User: The target is an HTH marR-type domain-containing protein from Actinomycetes.

Target sequence: MTRGGTGSTRRVSSAQLAATLRTAITRLNRRLRRARPVSELTQSQLSALTSLELAGALSPKELADAERVQPPSVTRTVAALEGRGLVQRTPHPTDGRQVILAPTEQGRQIVVADRKARDAWLAQRLAELTGEERETLRRAAELLARIAQAE

Starting binder sequence: SNYSPELIKAFEEIRKEFKEILENAEGKSTKRIVYEIEDFVHNYIKEHGLKKYLKPLEKLDDKLQDEFLALQ

Computed backbone of the complex, before any changes:
């Protein structure tokens, strides 16, 4: 006599959950990138400026690596940001053939304003949810942070 | 739905540029291609004064990004 199985066929597999999360994260991130007034900076320019603010300073090669682009693309982006007074360069402290890129004070202010606009948009969307849904998202954010830090 | 000639032209120009972006995608990261699409749509809206069509143009941007990502 065989015992009947009781497994749940409705459990989402890790592969199915990963695909669902990837799609949701991709779409949410796109909306966050869009959550600002139509501005003078392209997304490429804003991304580079944000990376510089986060790091404090980067060489052009380090910036290209952070942005996952090739050096000519970084050169154009940096030139545009310098022309707007948002990025400054100084000689590299140990290699005079290189420069160090950093945001100006005006550049930092733009990064702060962008972060505030993204947070405001997201907070407004979260206010449309139930308290239970918001708590679910809070717990999910903790899990996503752990996943993102895992080795 | 019933679109103005100005919006129809914008759709056509943006789809044309999307094709060119894809044709020139070799060697570029997924992130770079997504930004090229976003940046073109953003600049097109600004350069042609099309803020009144922001919603449909952002929806097209979404659709094109999804089409690109589906090819990956």

Model: All structures and binding outcomes here are computational predictions, and none has been measured.

User: Does K31F/L69N give this binder better predicted affinity than the starting design has?

Model: No, poorer predicted affinity. In the binder's second helix, K31 forms a salt bridge with target E67, whereas F31 has no charge and only grazes target R68. In the third helix, N69 is as loosely engaged as L69, brushing target R22 and T26 instead of T26 and R30. The lost bridge may be the cost, but the swaps are not separated. The starting design remains the running best.

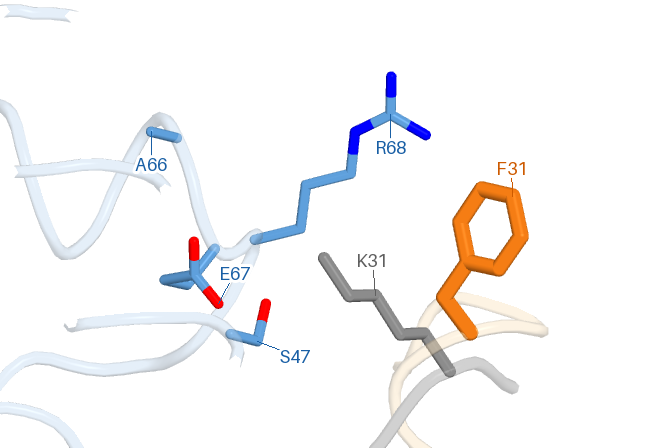
K31F near target S47, A66, E67 and R68, with the old side chain in gray, the new one in orange and target residues in blue. Each close-up shows one of several predicted models, with close polar atoms joined by dashes; the text counts only contacts that most of the models share.

User: Say whether I37F/L69N raises predicted binding.

Model: It does, and both swaps enter the running best. Position 37, in the binder's second helix, makes no lasting target contact with either side chain. N69 lightly touches target R22 as well as T26 and R30. An amide may suit these polar neighbors better than leucine, but such faint contacts don't explain the gain, and neither swap can take the credit alone.

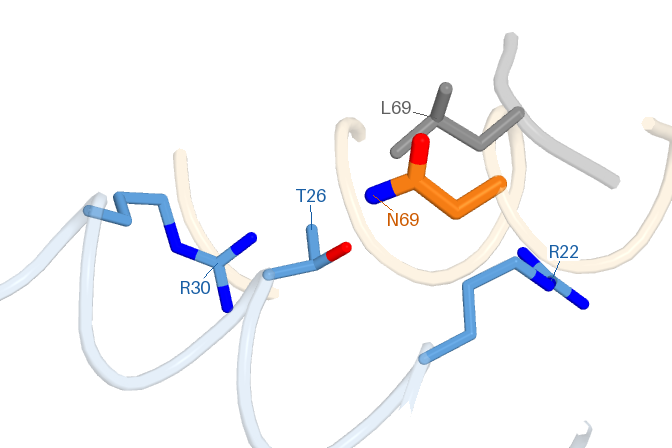
L69N beside target R22, T26 and R30.

User: For the S29Y/H42Y variant, which way does predicted binding move?

Model: Sharply downward. The binder's loop residue 29 goes from skimming target R68 to skimming R30, and its second-helix residue 42 moves from target V38 to R36. Binder K31 loses a hydrogen bond to target S47, while binder E58 trades a backbone hydrogen bond to target R34 for a salt bridge with target R31. These scattered changes suggest that the bulkier side chains shift the binder's seating.

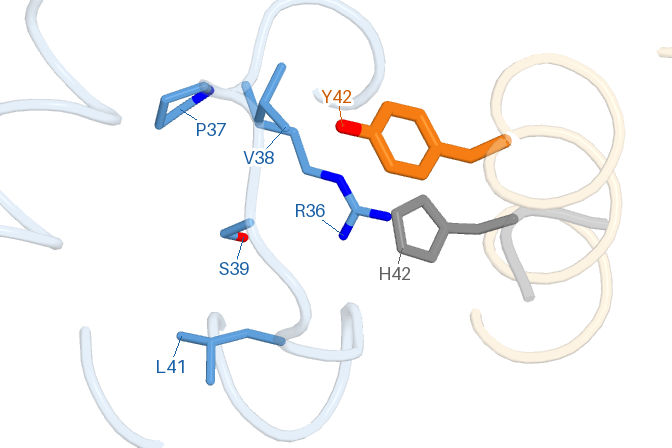
H42Y with target R36, P37, V38, S39 and L41.

User: Is R32S expected to give better affinity than the running best has?

Model: No, about equal predicted affinity. R32, in the binder's second helix, hydrogen-bonds to target S73, while the short serine just reaches target R68 and V69. That bond appears to be worth little in this design. The running best keeps R32.

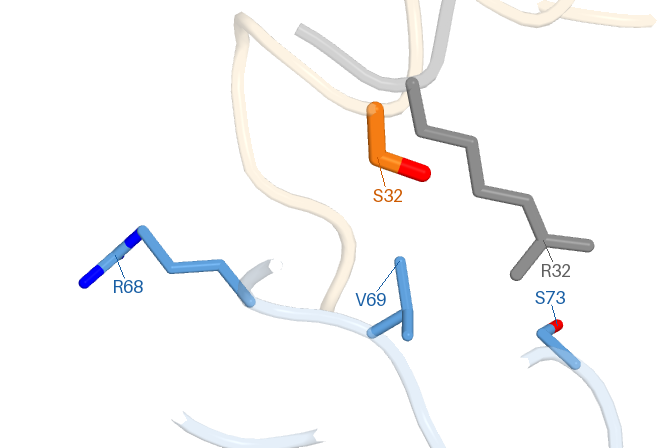
R32S near target R68, V69 and S73.

User: Say whether E38D/Q65E raises binding in the model.

Model: It doesn't; it lowers predicted binding greatly. In the binder's second helix, D38 keeps the salt bridge that E38 makes with target R33. In the third, Q65 rests against target R30, and E65 forms salt bridges with both R30 and R33. Binder K31 loses its hydrogen bond to target S47, though binder R32 and D62 gain contact with target V69 and R30, respectively. The charge pairing looks favorable, so the contacts don't account for so large a drop.

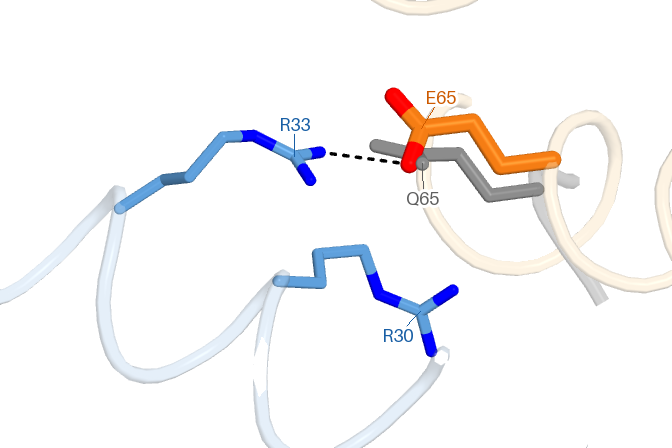
Q65E beside target R30 and R33.

User: For Y35S/E58A, indicate the direction of any predicted change in binding.

Model: Downward, and by a lot. In the running best, Y35 of the binder's second helix lies against target R33 and Q43. E58, in the third helix, lies against target R34 and shares a backbone hydrogen bond with it. The variant cannot be placed reliably on the target, so its contacts are unknown. Shrinking both side chains probably removes too much contact surface.

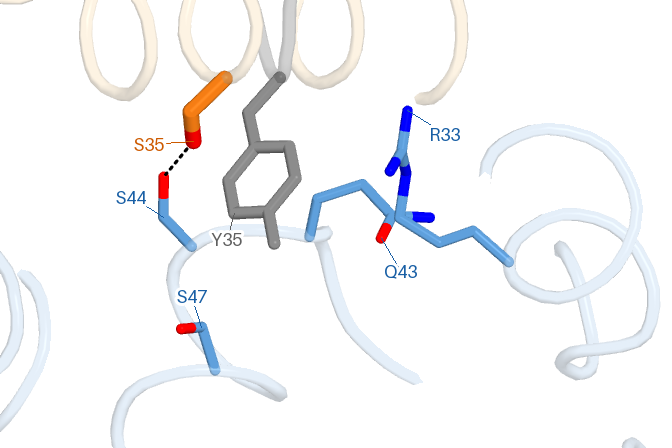
Y35S with target R33, Q43, S44 and S47.

User: Does E23K/S29P give better computed affinity than the running best has?

Model: Yes, better computed affinity, and both swaps are carried forward. Position 23, in the binder's first helix, stays clear of the target. In the binder's loop, P29 settles against target R68, which S29 only grazes. Binder R32 gains a hydrogen bond to target S44 and contact with V69, and binder D39 gains a hydrogen bond to the target's S44 backbone. Meanwhile, binder K31 loses its bonds to target S47 and E67, and binder Y35 leaves target R33. Proline may stiffen the loop and reseat the second helix, although a contribution from E23K can't be excluded.

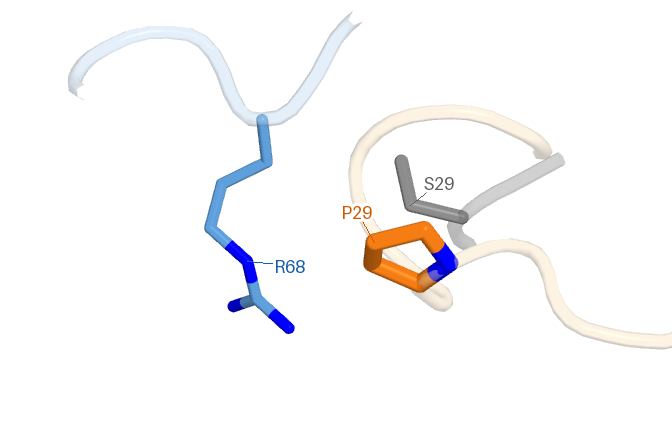
S29P next to target R68.

User: Say whether K31F alone raises predicted binding on this running best.

Model: It does, and it joins the running best. Binder K31 now only brushes target S47, A66 and E67, whereas F31 presses against E67 and R68, whose long side chains offer a ring some nonpolar surface. Binder R32 gains a salt bridge and a backbone hydrogen bond with target E67, and binder D62 gains contact with target R30. In the first step, this swap removes a salt bridge and the ring finds little to touch. Here that bridge is already gone and the ring fits, which may explain the difference.

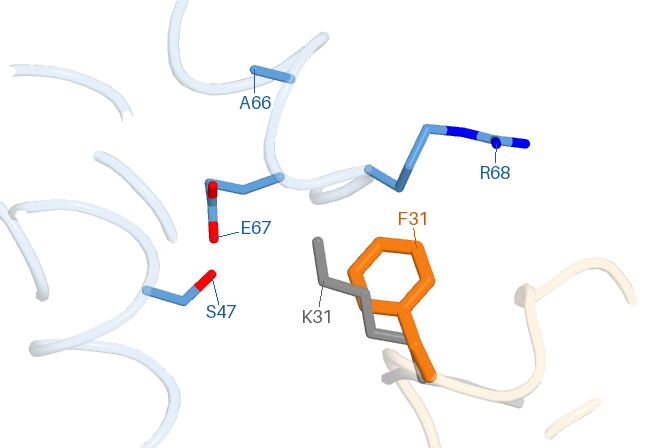
K31F among target S47, A66, E67 and R68.

User: For the Q65E variant, is there any predicted change in binding?

Model: Neither up nor down, so Q65 stays. Binder E65 keeps the contact with target R30 and adds salt bridges with R30 and R33. Binder N69 gains contact with target T26, but binder F31 slips off target E67. The new bridges may merely offset that loss and the cost of shedding water. This casts suspicion on E38D in the earlier E38D/Q65E pair, though the background has since changed.

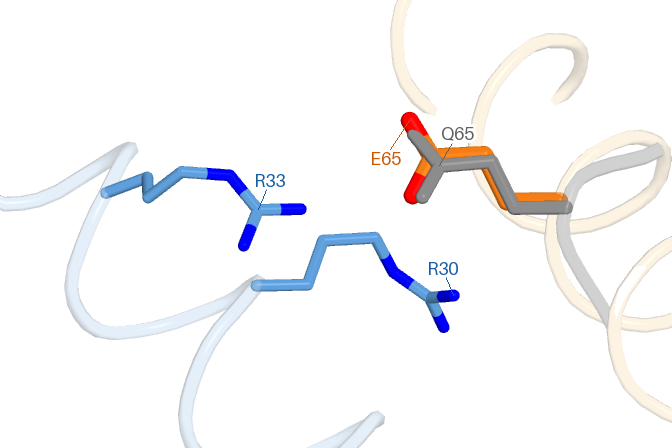
Q65E with target R30 and R33.

User: Does R32H/Y35F give better predicted affinity than the running best has?

Model: No, much poorer predicted affinity. Binder H32 still touches target V69 but lacks the arginine's bonds to S44 and E67. Binder F35, without the tyrosine hydroxyl, keeps target Q43 and loses S47. Binder D39 also lets go of target S44, while gaining contact with Q43. The polar network around S44 seems to unravel, and either swap could be responsible. R32 has more to lose here than when R32S is tried.

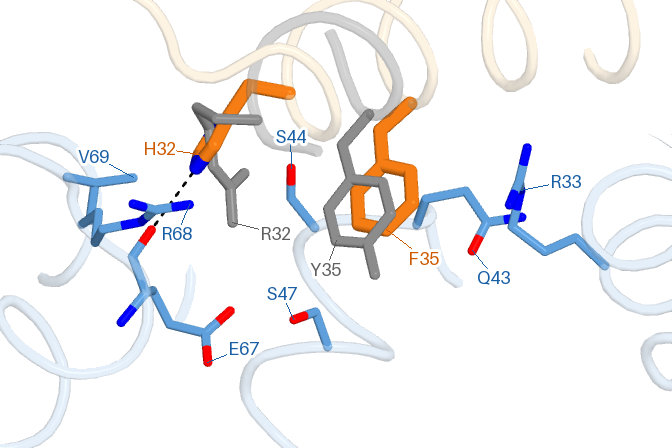
R32H/Y35F with target R33, Q43, S44, S47, E67, R68 and V69.

User: Say whether D39K/N43D raises modelled binding.

Model: It doesn't; modelled binding falls steeply, and no dependable bound arrangement emerges. Both positions are in the binder's second helix, where N43 only skims target T42. D39 nestles against target T42 and S44, hydrogen-bonding to the backbone of Q43 and S44 and to the S44 side chain. A short carboxylate is well suited to accepting bonds from backbone amides at the start of a helix. Lysine cannot do that, making it the likelier culprit.

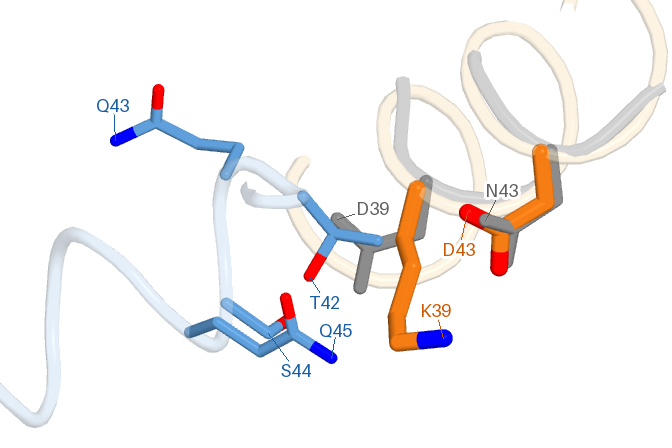
D39K/N43D laid onto the earlier design's pose, near target T42, Q43, S44 and Q45.

User: For F31M/Q65N, which way is binding expected to go?

Model: Far downward. Binder M31 gives up the ring's contacts with target E67 and R68 and merely brushes R33. Binder N65 still lies against target R30, as Q65 does, while binder D39 loses its close fit with target S44. Flexible methionine may be a poor substitute for a flat ring, but this step doesn't isolate it.

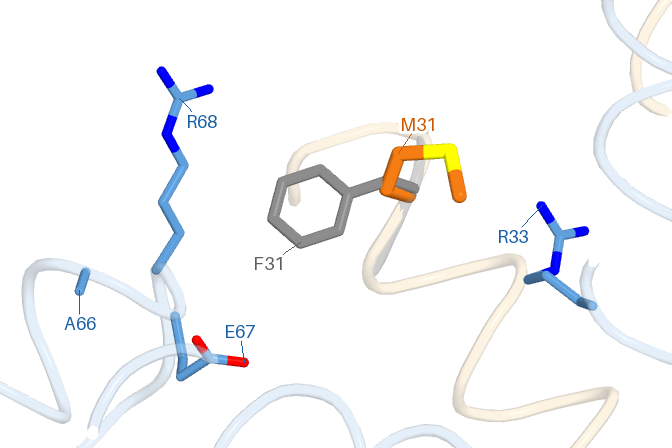
F31M with target R33, A66, E67 and R68.

User: Does D66I give better predicted affinity than the running best has?

Model: No, poorer predicted affinity. D66, in the binder's third helix, forms salt bridges with target R27 and R30, and isoleucine makes only glancing contact with them. As this is the sole swap, it is good evidence that these arginines favor an acidic partner here.

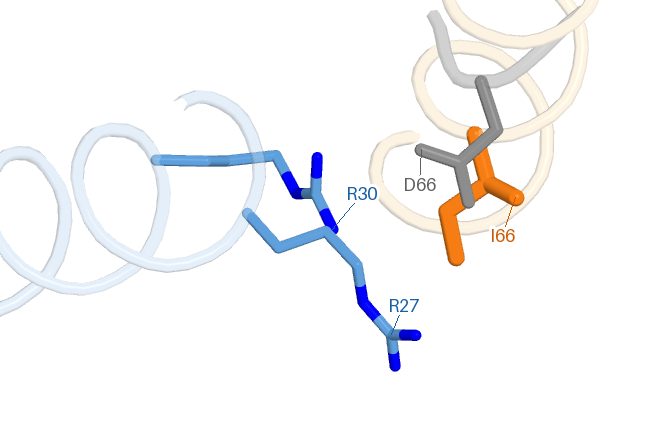
D66I beside target R27 and R30.

User: Say whether F31K/N69L raises computed binding.

Model: It doesn't; it lowers it. Both binder positions return to their starting residues. K31 hovers near target S47, A66 and E67 without the ring's snug contact with E67 and R68. L69 leans on target T23 and T26 but lacks the backbone hydrogen bond between N69 and target R22. The drop agrees with the predicted gain from K31F alone, so it says little about position 69.

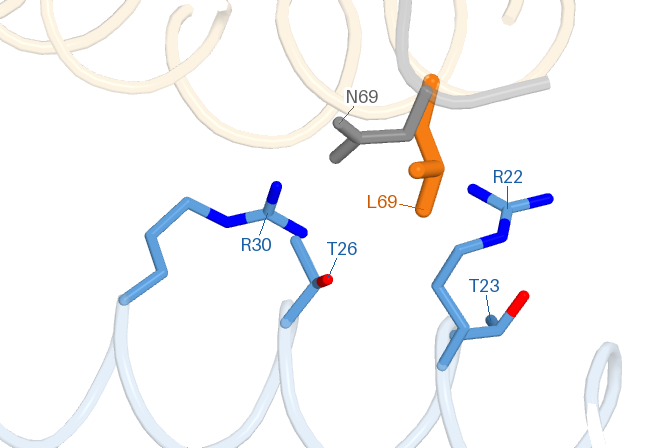
N69L with target R22, T23, T26 and R30.

User: For the Y35I variant, indicate the direction of any predicted change in binding.

Model: Downward: predicted binding deteriorates. Binder Y35 spans target Q43 and S47, while the shorter, branched isoleucine touches Q43 and S44. Binder R32 also loses its salt bridge with target E67. Tyrosine's reach and polar tip seem to suit this patch, which is consistent with the paired steps containing Y35S and Y35F.

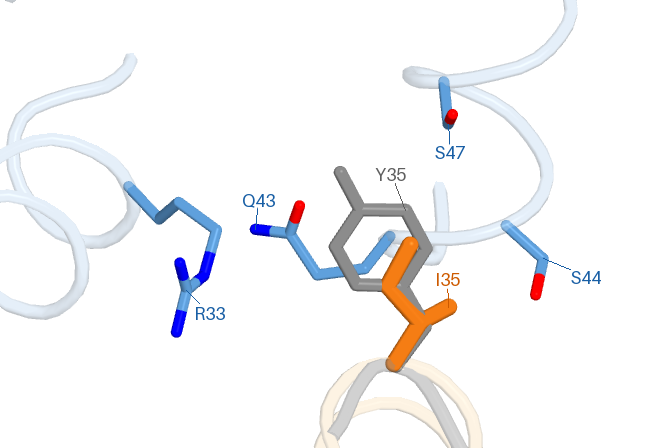
Y35I among target R33, Q43, S44 and S47.

User: Is F31Y/D39A predicted to give better affinity than the running best has?

Model: No, far poorer predicted affinity, with the binder's placement too uncertain to read contacts from. Binder Y31 adds a hydroxyl to the ring that sits against target E67 and R68. Binder A39 removes the carboxylate that bonds to target Q43 and S44. The latter looks more disruptive, but tyrosine is not judged separately.

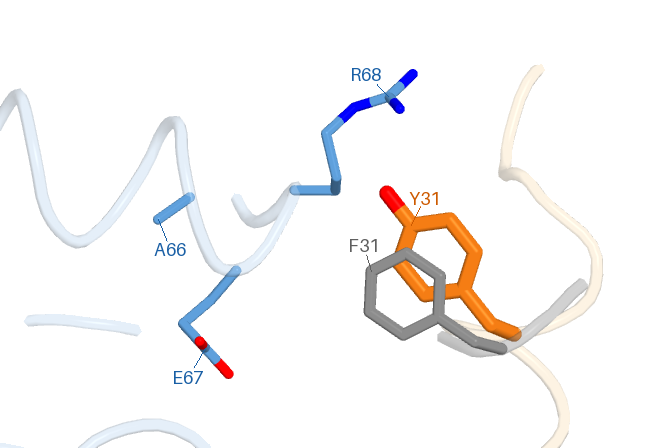
F31Y laid onto the earlier design's pose, near target A66, E67 and R68.

User: Say whether D39A/D66Q raises predicted binding.

Model: It doesn't; it lowers it greatly, and the model again finds no trustworthy complex. Binder A39 cannot make the aspartate's hydrogen bonds to target Q43 and S44, and neutral Q66 cannot form salt bridges with target R27 and R30. D66I loses those bridges too, yet still docks, which points toward D39A as the larger problem.

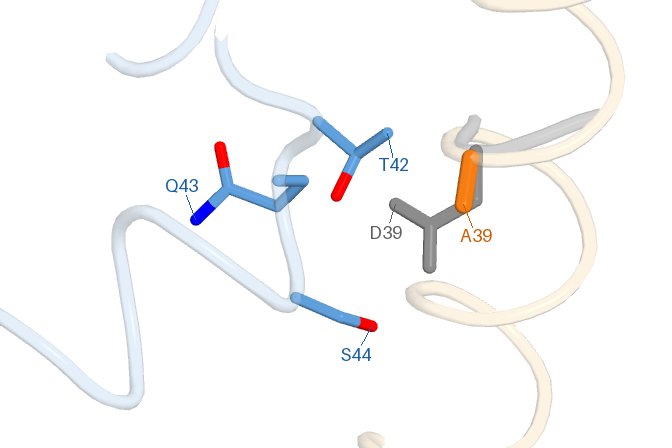
D39A laid onto the earlier design's pose, beside target T42, Q43 and S44.

User: For F31W/D39H, in which direction does modelled binding change?

Model: Steeply downward, with no credible docking to inspect. Binder W31 brings a larger ring to the spot by target E67 and R68. Binder H39 puts a bulkier, mostly neutral group where aspartate fits against target T42 and S44. Every variant replacing D39 shows this collapse, whatever the accompanying swap, so tryptophan's own effect remains unknown.

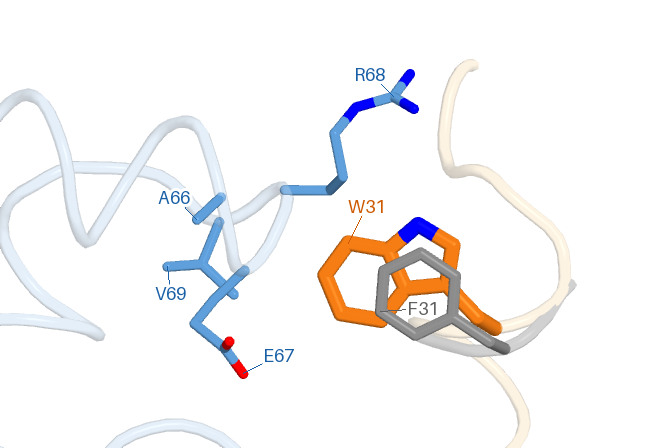
F31W laid onto the earlier design's pose, with target A66, E67, R68 and V69.

User: Does D61S/D66M give better predicted affinity than the running best has?

Model: No, poorer predicted affinity. In the binder's third helix, D61 forms a salt bridge with target R34, while S61 has no stable contact. Binder M66 lies along target R27 and R30 but cannot pair with their charges. Binder Q65 and N69 gain hydrogen bonds to target R33 and T26, respectively, apparently too little to repay the lost bridges.

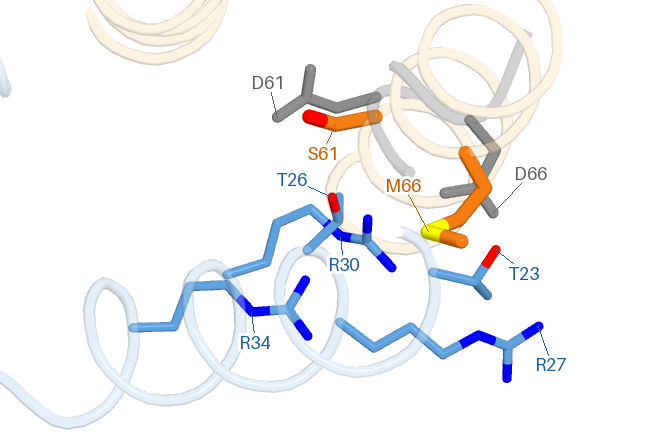
D61S/D66M with target T23, T26, R27, R30 and R34.

User: Which design is best overall?

Model: The one carrying E23K/S29P/K31F/I37F/L69N. It is predicted to bind far better than the starting design, and its interface is modelled with confidence.

Final binder sequence: SNYSPELIKAFEEIRKEFKEILKNAEGKPTFRIVYEFEDFVHNYIKEHGLKKYLKPLEKLDDKLQDEFNALQ

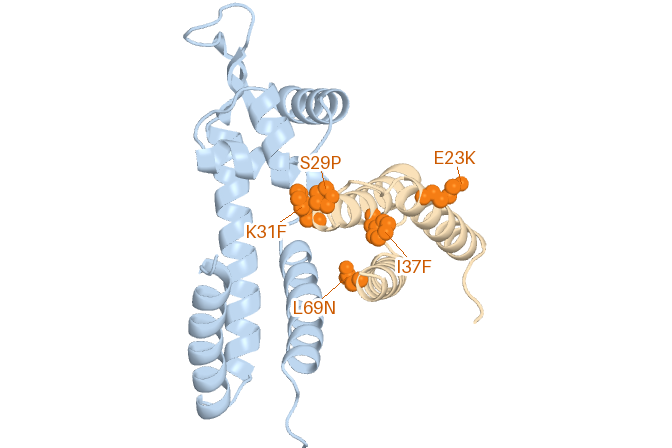
The whole final complex, with the target in pale blue, the binder in pale orange and side chains that differ from the start as orange spheres.

User: What does this target want from a binder?

Model: The predictions favor a second helix anchored by D39, a short acid that hydrogen-bonds to target Q43 and S44, although D39 is never swapped alone. Beside it, they favor tyrosine at binder position 35, reaching target Q43 and S47. They also favor P29 and F31 against the target's E67–R68 stretch, with phenylalanine helping in the design that already has E23K/S29P. Binder R32 links target S44 and E67 in this arrangement, though it is dispensable in an earlier one.

Facing the target's arginine-rich helix, the predictions favor acids. The clearest case is binder D66 with target R27 and R30. Binder E38 pairs with target R33, binder D61 with R34, and binder D62 with R30 and R34, but their individual worth is untested, as is that of K23, F37 and N69.

The predictions argue against replacing binder D39, trimming Y35, making position 66 hydrophobic, or putting tyrosines at both 29 and 42. Extra charge pairs are no guarantee either: Q65E adds salt bridges without improving predicted binding.